# Mutating a nanobody against a TlpA family reductase

The target is a TlpA family protein disulfide reductase from Chitinophaga.

Target sequence: MKKYLLYILLCCMFTYMQGFSNTRYAAISGDTLLNTPAPRFTMLDTRGKAVSLTDYKGRILVVCFWSTWCYYCHKDFPMINKVMQRYANDTTVAFLFVDTREKSEQYRDLVQKDLARFKYNFHVVFDEKGKDGNQNMYYNEFGTIGLPTRFIIDGNMNIRQKFIGYDPRLTEEEAAAVFVRSIEAVRK

Starting nanobody, numbered sequentially rather than by an antibody scheme: QVQLQESGGGLVQAGGSLRLSCAASGRIDSIILMGWFRQAPGTEREFVAAILWDTGSAYYADSVKGRFTISIDKAKNTVYLQMNSLKPEDTAVYYCAALEELAGGRFTRYWGQGTQVTVSS

Structure prediction before any mutation:
């Protein structure tokens, strides 16, 4: 009886831990074709400046949801930076990184440490408090179901594609190529 | 049902050049990316270069940038890898690869049989 209870508890804990970490293999580069209005947002960036969806009207906007504690977000960043570099001189494509679901009250400091460590030029905005009081308002409004998740929003402010998670089967270069292809498909 | 046929491998002195070819046949309509990987004995297969089929945009591993050039001939369904300034470290079996996009944002990769490239000192 006690021995089986211990196995059941360990099994439940293992299953629970696996549930939190299982997004890595469900992390299919989801080329889900969408055409739905993006949630209207206004968020503050790292300098306290308000950034709104309407600031990007007429441009393609890539929105990347991430957290400082998100291991697979960090694994995804080199590929995203490679894509950003390909668009560095293209004013019709913009990238916005939404810091969300932070567990620490010091997350602004943690974000600054991450940005300095990566040395990538990410435009970071902070998600707002949702109805439950947690930093997840636009994470929830976008229907995000895990991290990392990124969206491609067209010039008419419609979500066109959603990419959930990190795919370890693709190389950084392959993933970048696929992502550039997805951005260019939206331009049409 | 995608078949990839490599050619152009061989023995070359350091500093020399080789051109690899990969002809694709079969059900290729869903192929979005073609490229090259390489594998030296006792190592994992590593990415070398890739090219988007529809746009011709090219991607390279850092170790080959500026020395290798990937290109396509859509009429022949063929991808080329021009390898210049070859080094002994480039010695490997080179595999052609094609990436097929599947429903639900999934991918499958096809491999050629490989062609040996040997760079002598």
């Amino acid at each position: 009886m006690k021995k089986y209870l211990l196995y059941i508890l360990l099994c439940c804990m293992f299953t629970y831990m696996q549930g939190f970490s299982n997004t890595r293999y469900a992390a299919i580069s989801g080329d889900t074709l969408l055409n739905t209005p993006a949630p209207r947002f206004t968020m503050l960036d790292t300098r306290g400046k308000a950034v709104s969806l309407t600031d990007y009207k007429g441009r393609i906007l890539v929105v990347c949801f991430w957290s400082t504690w998100c291991y697979y977000c960090h694994k995804d960043f080199p590929m995203i930076n490679k894509v950003m570099q390909r668009y560095a001189n293209d004013t019709t494509v913009a990238f916005l990184f939404v810091d969300t679901r932070e567990k620490s009250e010091q997350y602004r400091d943690l974000v600054q440490k991450d940005l300095a460590r990566f040395k990538y030029n990410f435009h970071v905005v902070f998600d707002e408090k949702g109805k439950d009081g947690n930093q997840n308002m636009y994470y929830n409004e976008f229907g995000t179901i895990g991290l990392p998740t990124r969206f491609i929003i067209d010039g008419n402010m419609n979500i066109r594609q959603k990419f959930i998670g990190y795919d370890p089967r693709l190389t950084e270069e392959e993933a970048a190529a696929v992502f550039v292809r997805s951005i260019e498909a939206v331009r049409k | 049902q995608v078949q990839l046929q490599e050619s152009g491998g061989g023995l070359v002195q350091a500093g020399g050049s080789l051109r690899l070819s990969c002809a694709a046949s079969g059900r290729i309509d869903s192929i979005i990316l073609m490229g090259w990987f390489r594998q030296a004995p006792g190592t994992e297969r590593e990415f070398v270069a890739a090219i988007l089929w529809d746009t011709g945009s090219a991607y390279y591993a850092d170790s080959v940038k500026g020395r290798f050039t990937i290109s396509i001939d859509k009429a022949k369904n063929t991808v080329y890898l021009q390898m210049n300034s070859l080094k002994p470290e480039d010695t490997a079996v080179y595999y052609c690869a094609a990436l097929e996009e599947l429903a639900g944002g999934r991918f499958t990769r096809y491999w050629g049989q490989g062609t040996q490239v040997t760079v002598s000192s």

All structures and effects on binding described here are computed predictions, not laboratory measurements.

## Mutant 1: Leu99 to Trp

Leu99, in the binder's CDR3 loop, rests against target Leu170. Relative to the starting design, our first reference, the predicted effect of tryptophan here is to reduce binding sharply. No reliable bound arrangement emerges, perhaps because the broad indole ring cannot fit a space suited to leucine.

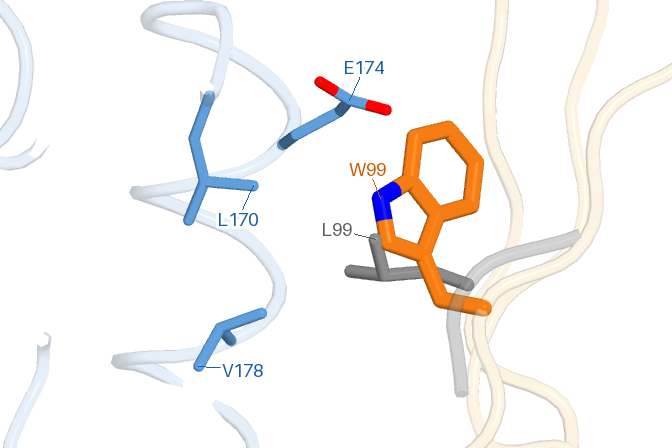
Leu99 to Trp is overlaid on the reference pose, with the old side chain gray, the new one orange, and target Leu170, Glu174 and Val178 blue. Throughout, dashed lines are the polar contacts of just the one model drawn; only those that persist from model to model count as bonds in the text.

## Mutant 2: Ser57 to Thr and Arg109 to Thr

Ser57 in CDR2 grazes target Arg86, while Arg109 in CDR3 forms a salt bridge with target Glu174 and a hydrogen bond to the backbone of target Arg169. The two threonines seem to diminish predicted affinity greatly, leaving the nanobody without a convincing placement. Threonine lacks arginine's reach and charge, a likely cause, although the mutations are not separated.

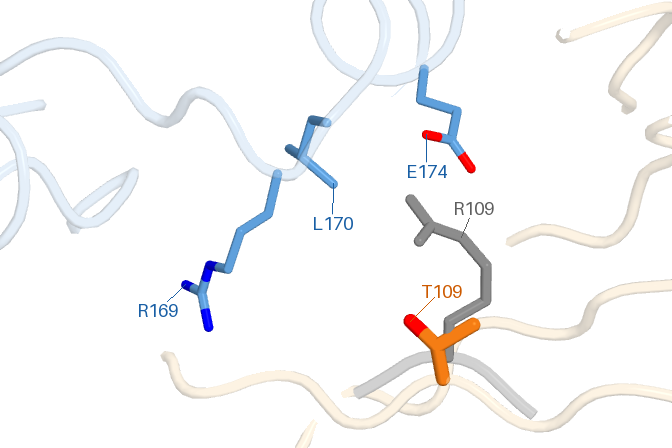
Arg109 to Thr is overlaid on the reference pose beside target Arg169, Leu170 and Glu174.

## Mutant 3: Gly105 to Thr and Arg109 to Met

In CDR3, Gly105 brushes the target loop from Ser29 to Asp31, and Arg109 holds target Arg169 and Glu174. This form is predicted to perform far worse than the reference, and its contacts are uncertain. Methionine is long but can replace neither of arginine's polar interactions; the branched threonine may also strain CDR3.

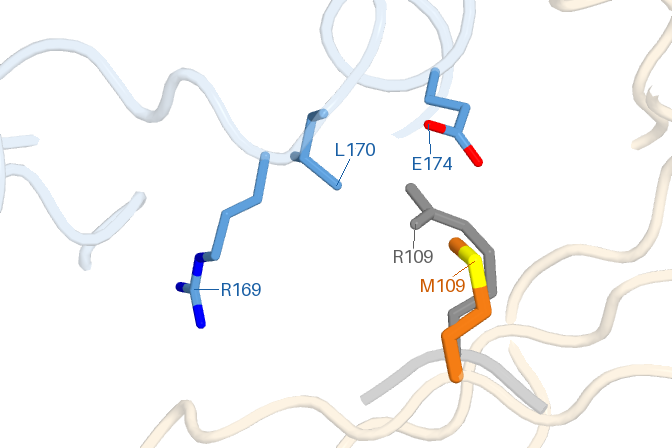
Arg109 to Met is overlaid on the reference pose near target Arg169, Leu170 and Glu174.

## Mutant 4: Arg106 to Glu

Arg106 in CDR3 makes only glancing contact with target Ile28 and Ser29. What this charge reversal does to modelled binding is weaken it severely, and no dependable complex results. Such light contacts do not explain the loss, though repulsion from the target's acidic residues is possible.

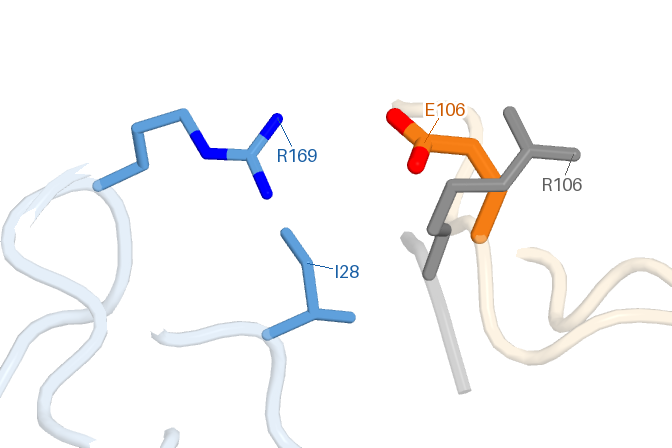
Arg106 to Glu is superimposed on the reference pose with target Ile28 and Arg169.

## Mutant 5: Leu52 to Phe and Tyr59 to Phe

In CDR2, Leu52 lies against target Ala177 and Arg181, and Tyr59 against target Arg86, Ala176 and Ala177. The pair of mutations appears to lower predicted affinity.

Phe52 keeps the same partners, but Phe59 now meets target Glu173, Glu174 and Ala177. Binder Phe37 loses target Glu174, and the backbone of binder Ala58 loses its hydrogen bond to target Arg86. The new rings may therefore unsettle neighboring contacts.

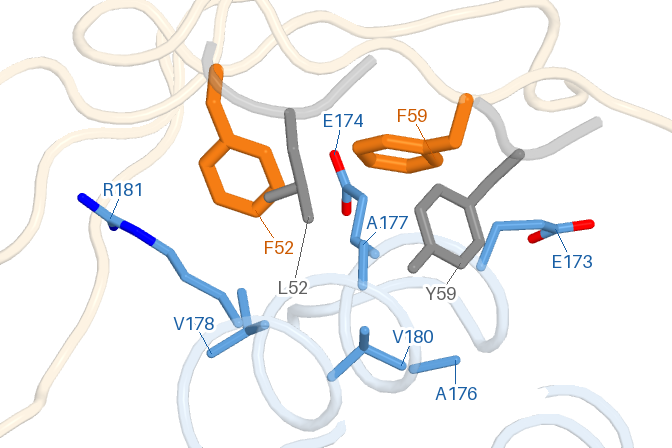
Leu52 to Phe and Tyr59 to Phe appear with target Glu173, Glu174, Ala177 and Arg181.

## Mutant 6: Leu52 to Phe and Gly105 to Arg

Binder Leu52 covers target Ala177 and Arg181, while binder Gly105 skims target Ser29 to Asp31. Against the target, this form is expected to fare much worse than the reference. It cannot be placed reliably. Arginine could in principle pair with target Asp31, but the added bulk at either position may be hard to accommodate.

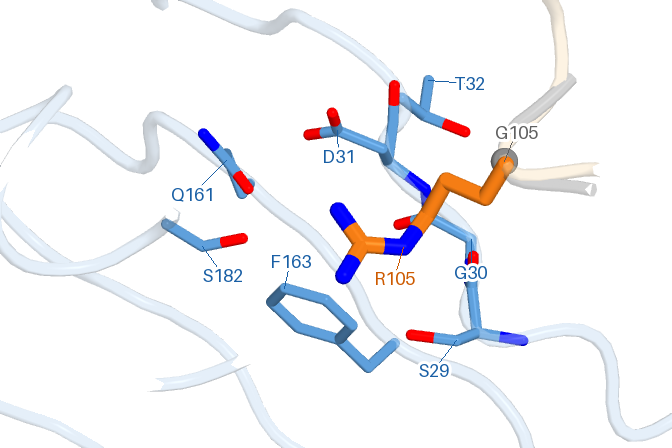
Gly105 to Arg is overlaid on the reference pose near target Ser29, Asp31, Gln161 and Phe163.

## Mutant 7: Ile32 to Tyr and Leu33 to Phe

These CDR1 residues face a target helix, Ile32 touching its Arg181 and Leu33 its Glu174 and Ala177. The computed effect is a large reduction in binding, with no trustworthy pose. Two adjacent aromatic rings probably crowd the helix, though either alone might be responsible.

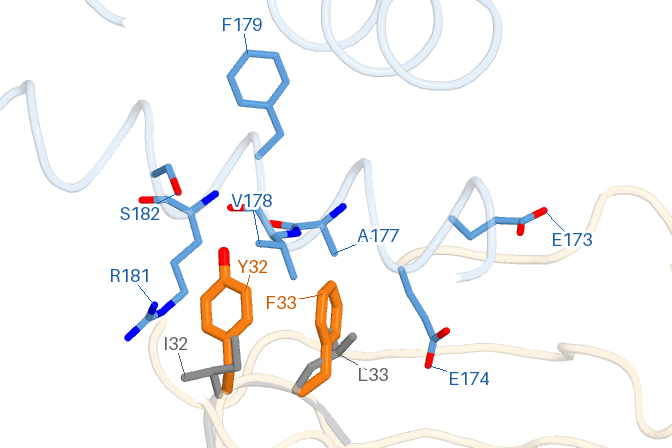
Ile32 to Tyr and Leu33 to Phe are overlaid on the reference pose beside target Glu174, Ala177 and Arg181.

## Mutant 8: Gly104 to Tyr and Gly105 to Asn

Both CDR3 glycines only skirt the target, Gly104 at its Gly30 and Gly105 along its Ser29 to Asp31. Together the mutations seem to enhance predicted affinity, and this mutant becomes the reference.

Tyr104 settles against target Asp31 and Thr32, and Asn105 against target Phe163. Binder Ser57 gains a hydrogen bond to target Arg86, and binder Glu101 is no longer near the like charge of target Asp31, although binder Asp54 loses its salt bridge to target Arg181. The pair plausibly helps by covering surface that glycine cannot reach.

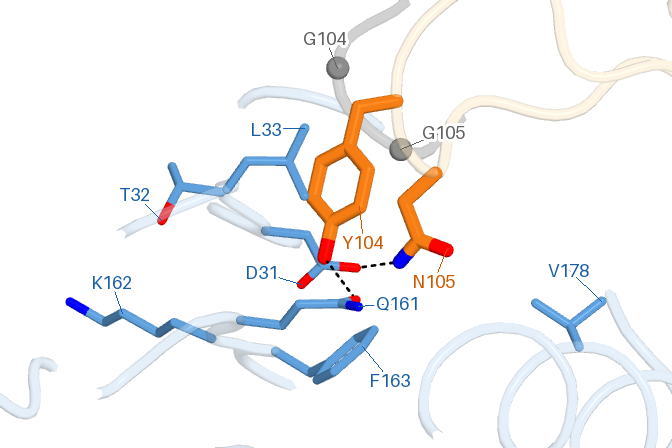
Gly104 to Tyr and Gly105 to Asn appear near target Asp31, Thr32 and Phe163, with the old binder overlaid on the new pose.

## Mutant 9: Leu99 to Phe

Binder Leu99 still contacts target Leu170. What phenylalanine does to predicted binding, relative to the new reference, is cut it drastically. Its contacts cannot be assigned with confidence. As with tryptophan, a flat, rigid ring seems a poor substitute for a branched aliphatic chain.

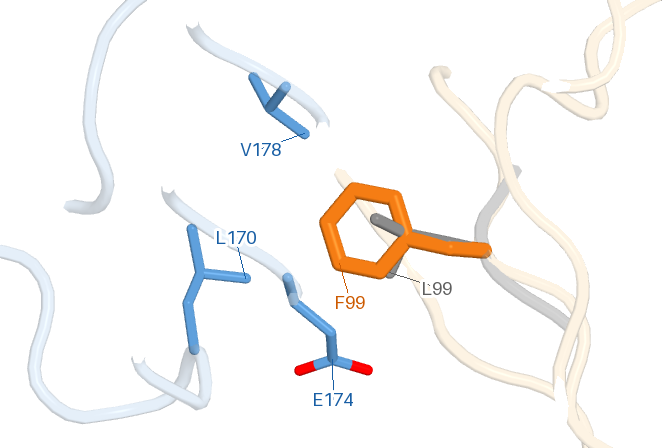
Leu99 to Phe is shown with target Leu170, Glu174 and Val178.

## Mutant 10: Leu33 to His and Tyr104 to Met

Binder Leu33 touches target Glu174 and Ala177, and binder Tyr104 touches target Asp31 and Thr32. The mutations appear to diminish modelled affinity greatly, and no clear binding mode remains. Histidine brings a polar ring to an aliphatic contact, while methionine gives up tyrosine's broad face; either could account for the loss.

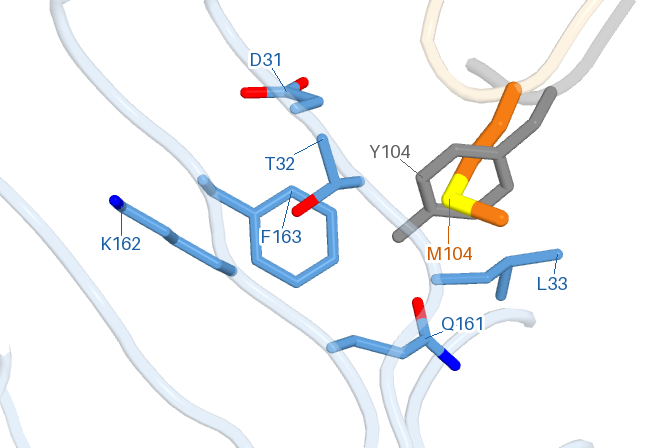
Tyr104 to Met is superimposed on the reference pose near target Asp31, Thr32 and Gln161.

## Mutant 11: Ile32 to Val

Ile32 in CDR1 leans on target Arg181. The valine form is predicted to perform better than the reference and replaces it. Val32 retains the contact, and binder Leu99 now also reaches target Glu174. Trimming one carbon may let the nanobody sit more snugly on the helix.

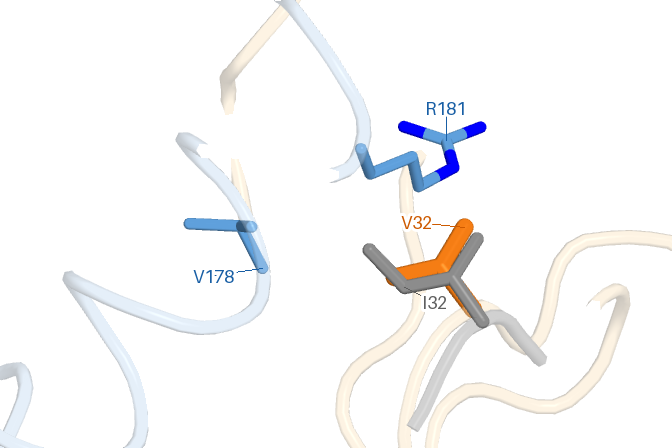
Ile32 to Val is shown with target Val178 and Arg181.

## Mutant 12: Trp53 to Thr and Phe107 to Tyr

Trp53 in CDR2 has no persistent target contact, whereas Phe107 in CDR3 rests on target Leu170 and Val178. These mutations do essentially nothing to computed binding, so the reference stays.

Tyr107 keeps both partners, and Thr53 remains unengaged. Binder Asp54 regains its salt bridge to target Arg181, while binder Leu99 loses target Glu174. Retaining the aromatic ring probably preserves the packing that matters.

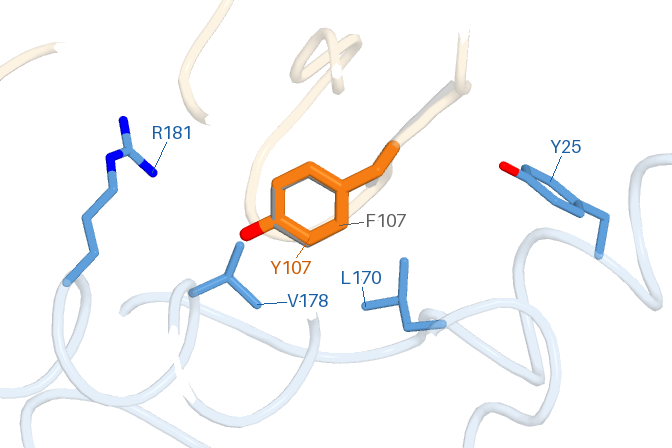
Phe107 to Tyr appears among target Tyr25, Leu170, Val178 and Arg181.

## Mutant 13: Thr55 to Ser and Ser57 to Glu

In CDR2, Thr55 makes no lasting contact, and Ser57 hydrogen-bonds to target Arg86. The mutations seem to raise predicted affinity, and both are carried forward.

Glu57 lies along target Arg86 and forms a salt bridge with it, while binder Ala58 and Tyr59 release that arginine. Ser55 stays unengaged. The charge pair is a plausible explanation, but neither mutation is tested alone.

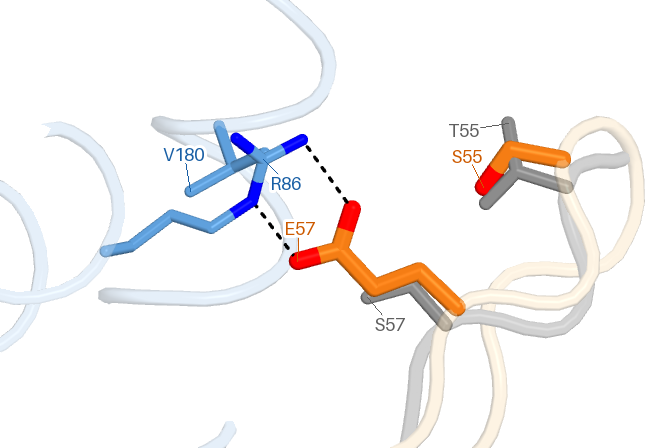
Thr55 to Ser and Ser57 to Glu are shown with target Arg86 and Val180.

## Mutant 14: Tyr104 to Lys and Arg109 to Asn

In the current reference, binder Tyr104 contacts target Asp31, Thr32 and Leu33 and hydrogen-bonds to target Gln161. Binder Arg109 still engages target Arg169 and Glu174. This form is predicted to perform far worse than the reference, with no credible placement. Asparagine cannot make the salt bridge, a likely factor, and losing the tyrosine ring may add to the cost.

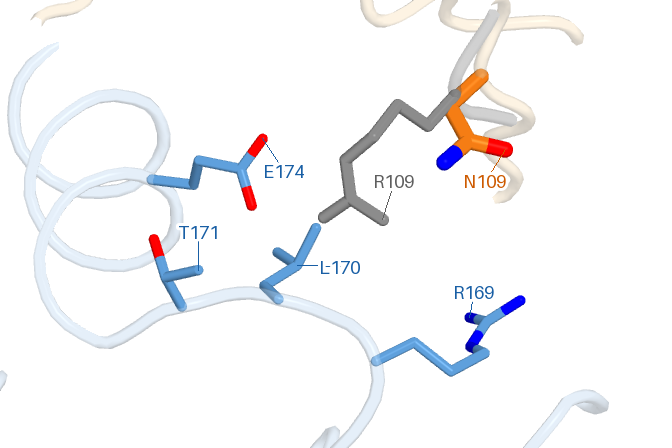
Arg109 to Asn is overlaid on the reference pose beside target Arg169, Thr171 and Glu174.

## Mutant 15: Leu99 to Tyr and Asn105 to Gly

Binder Leu99 touches target Leu170 and Glu174, while binder Asn105 sits against target Asp31 and Phe163 and hydrogen-bonds to the former. The predicted effect is a steep drop in binding, so the reference stands.

The nanobody shifts, Tyr99 keeps only target Leu170, and Gly105 has no stable partner. The ring may displace CDR3 just as the loss of asparagine loosens its hold.

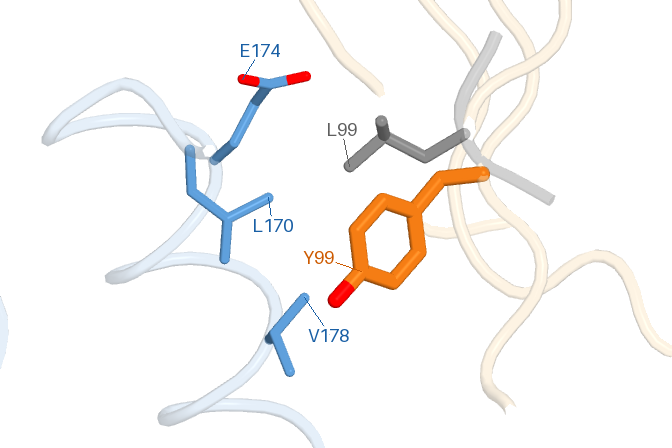
Leu99 to Tyr is shown with target Leu170, Glu174 and Val178.

## What this target wants from a binder

The best design is mutant 13, predicted to bind far better than the start through a confidently modelled interface. It carries Ile32 to Val, Thr55 to Ser, Ser57 to Glu, Gly104 to Tyr and Gly105 to Asn.

Final sequence: QVQLQESGGGLVQAGGSLRLSCAASGRIDSIVLMGWFRQAPGTEREFVAAILWDSGEAYYADSVKGRFTISIDKAKNTVYLQMNSLKPEDTAVYYCAALEELAYNRFTRYWGQGTQVTVSS

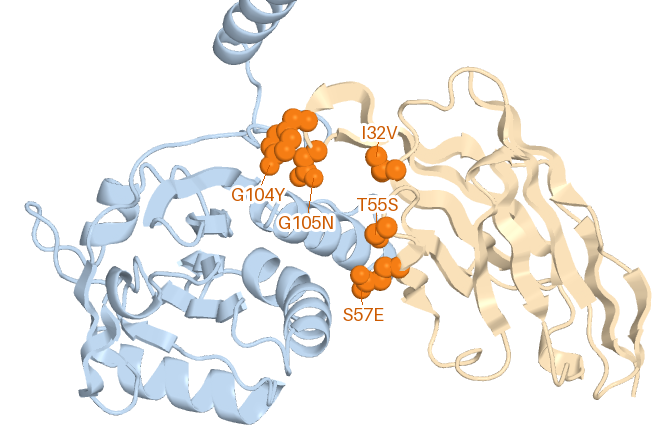
The final complex shows the target in pale blue and the binder in pale orange, with side chains that differ from the start as orange spheres.

The predictions favor compact aliphatic side chains at binder positions 32, 33, 52 and 99, against the target stretch from Leu170 to Arg181. The binder's aromatic Tyr59 and Phe107, with framework Phe37 and Phe47, complete this packing. They also favor complementary charges, with binder Glu57, Glu101 and Arg109 facing target Arg86, Arg181 and Glu174, respectively. An aromatic residue at binder position 104 and a small polar one at 105 together extend the interface across target Asp31, Gln161 and Phe163.

The clearest things to avoid in the binder are aromatic rings at 99 and glutamate at 106. The predictions also disfavor replacing Arg109 or putting rings at 32, 33 or 52, although that evidence comes entirely from double mutants.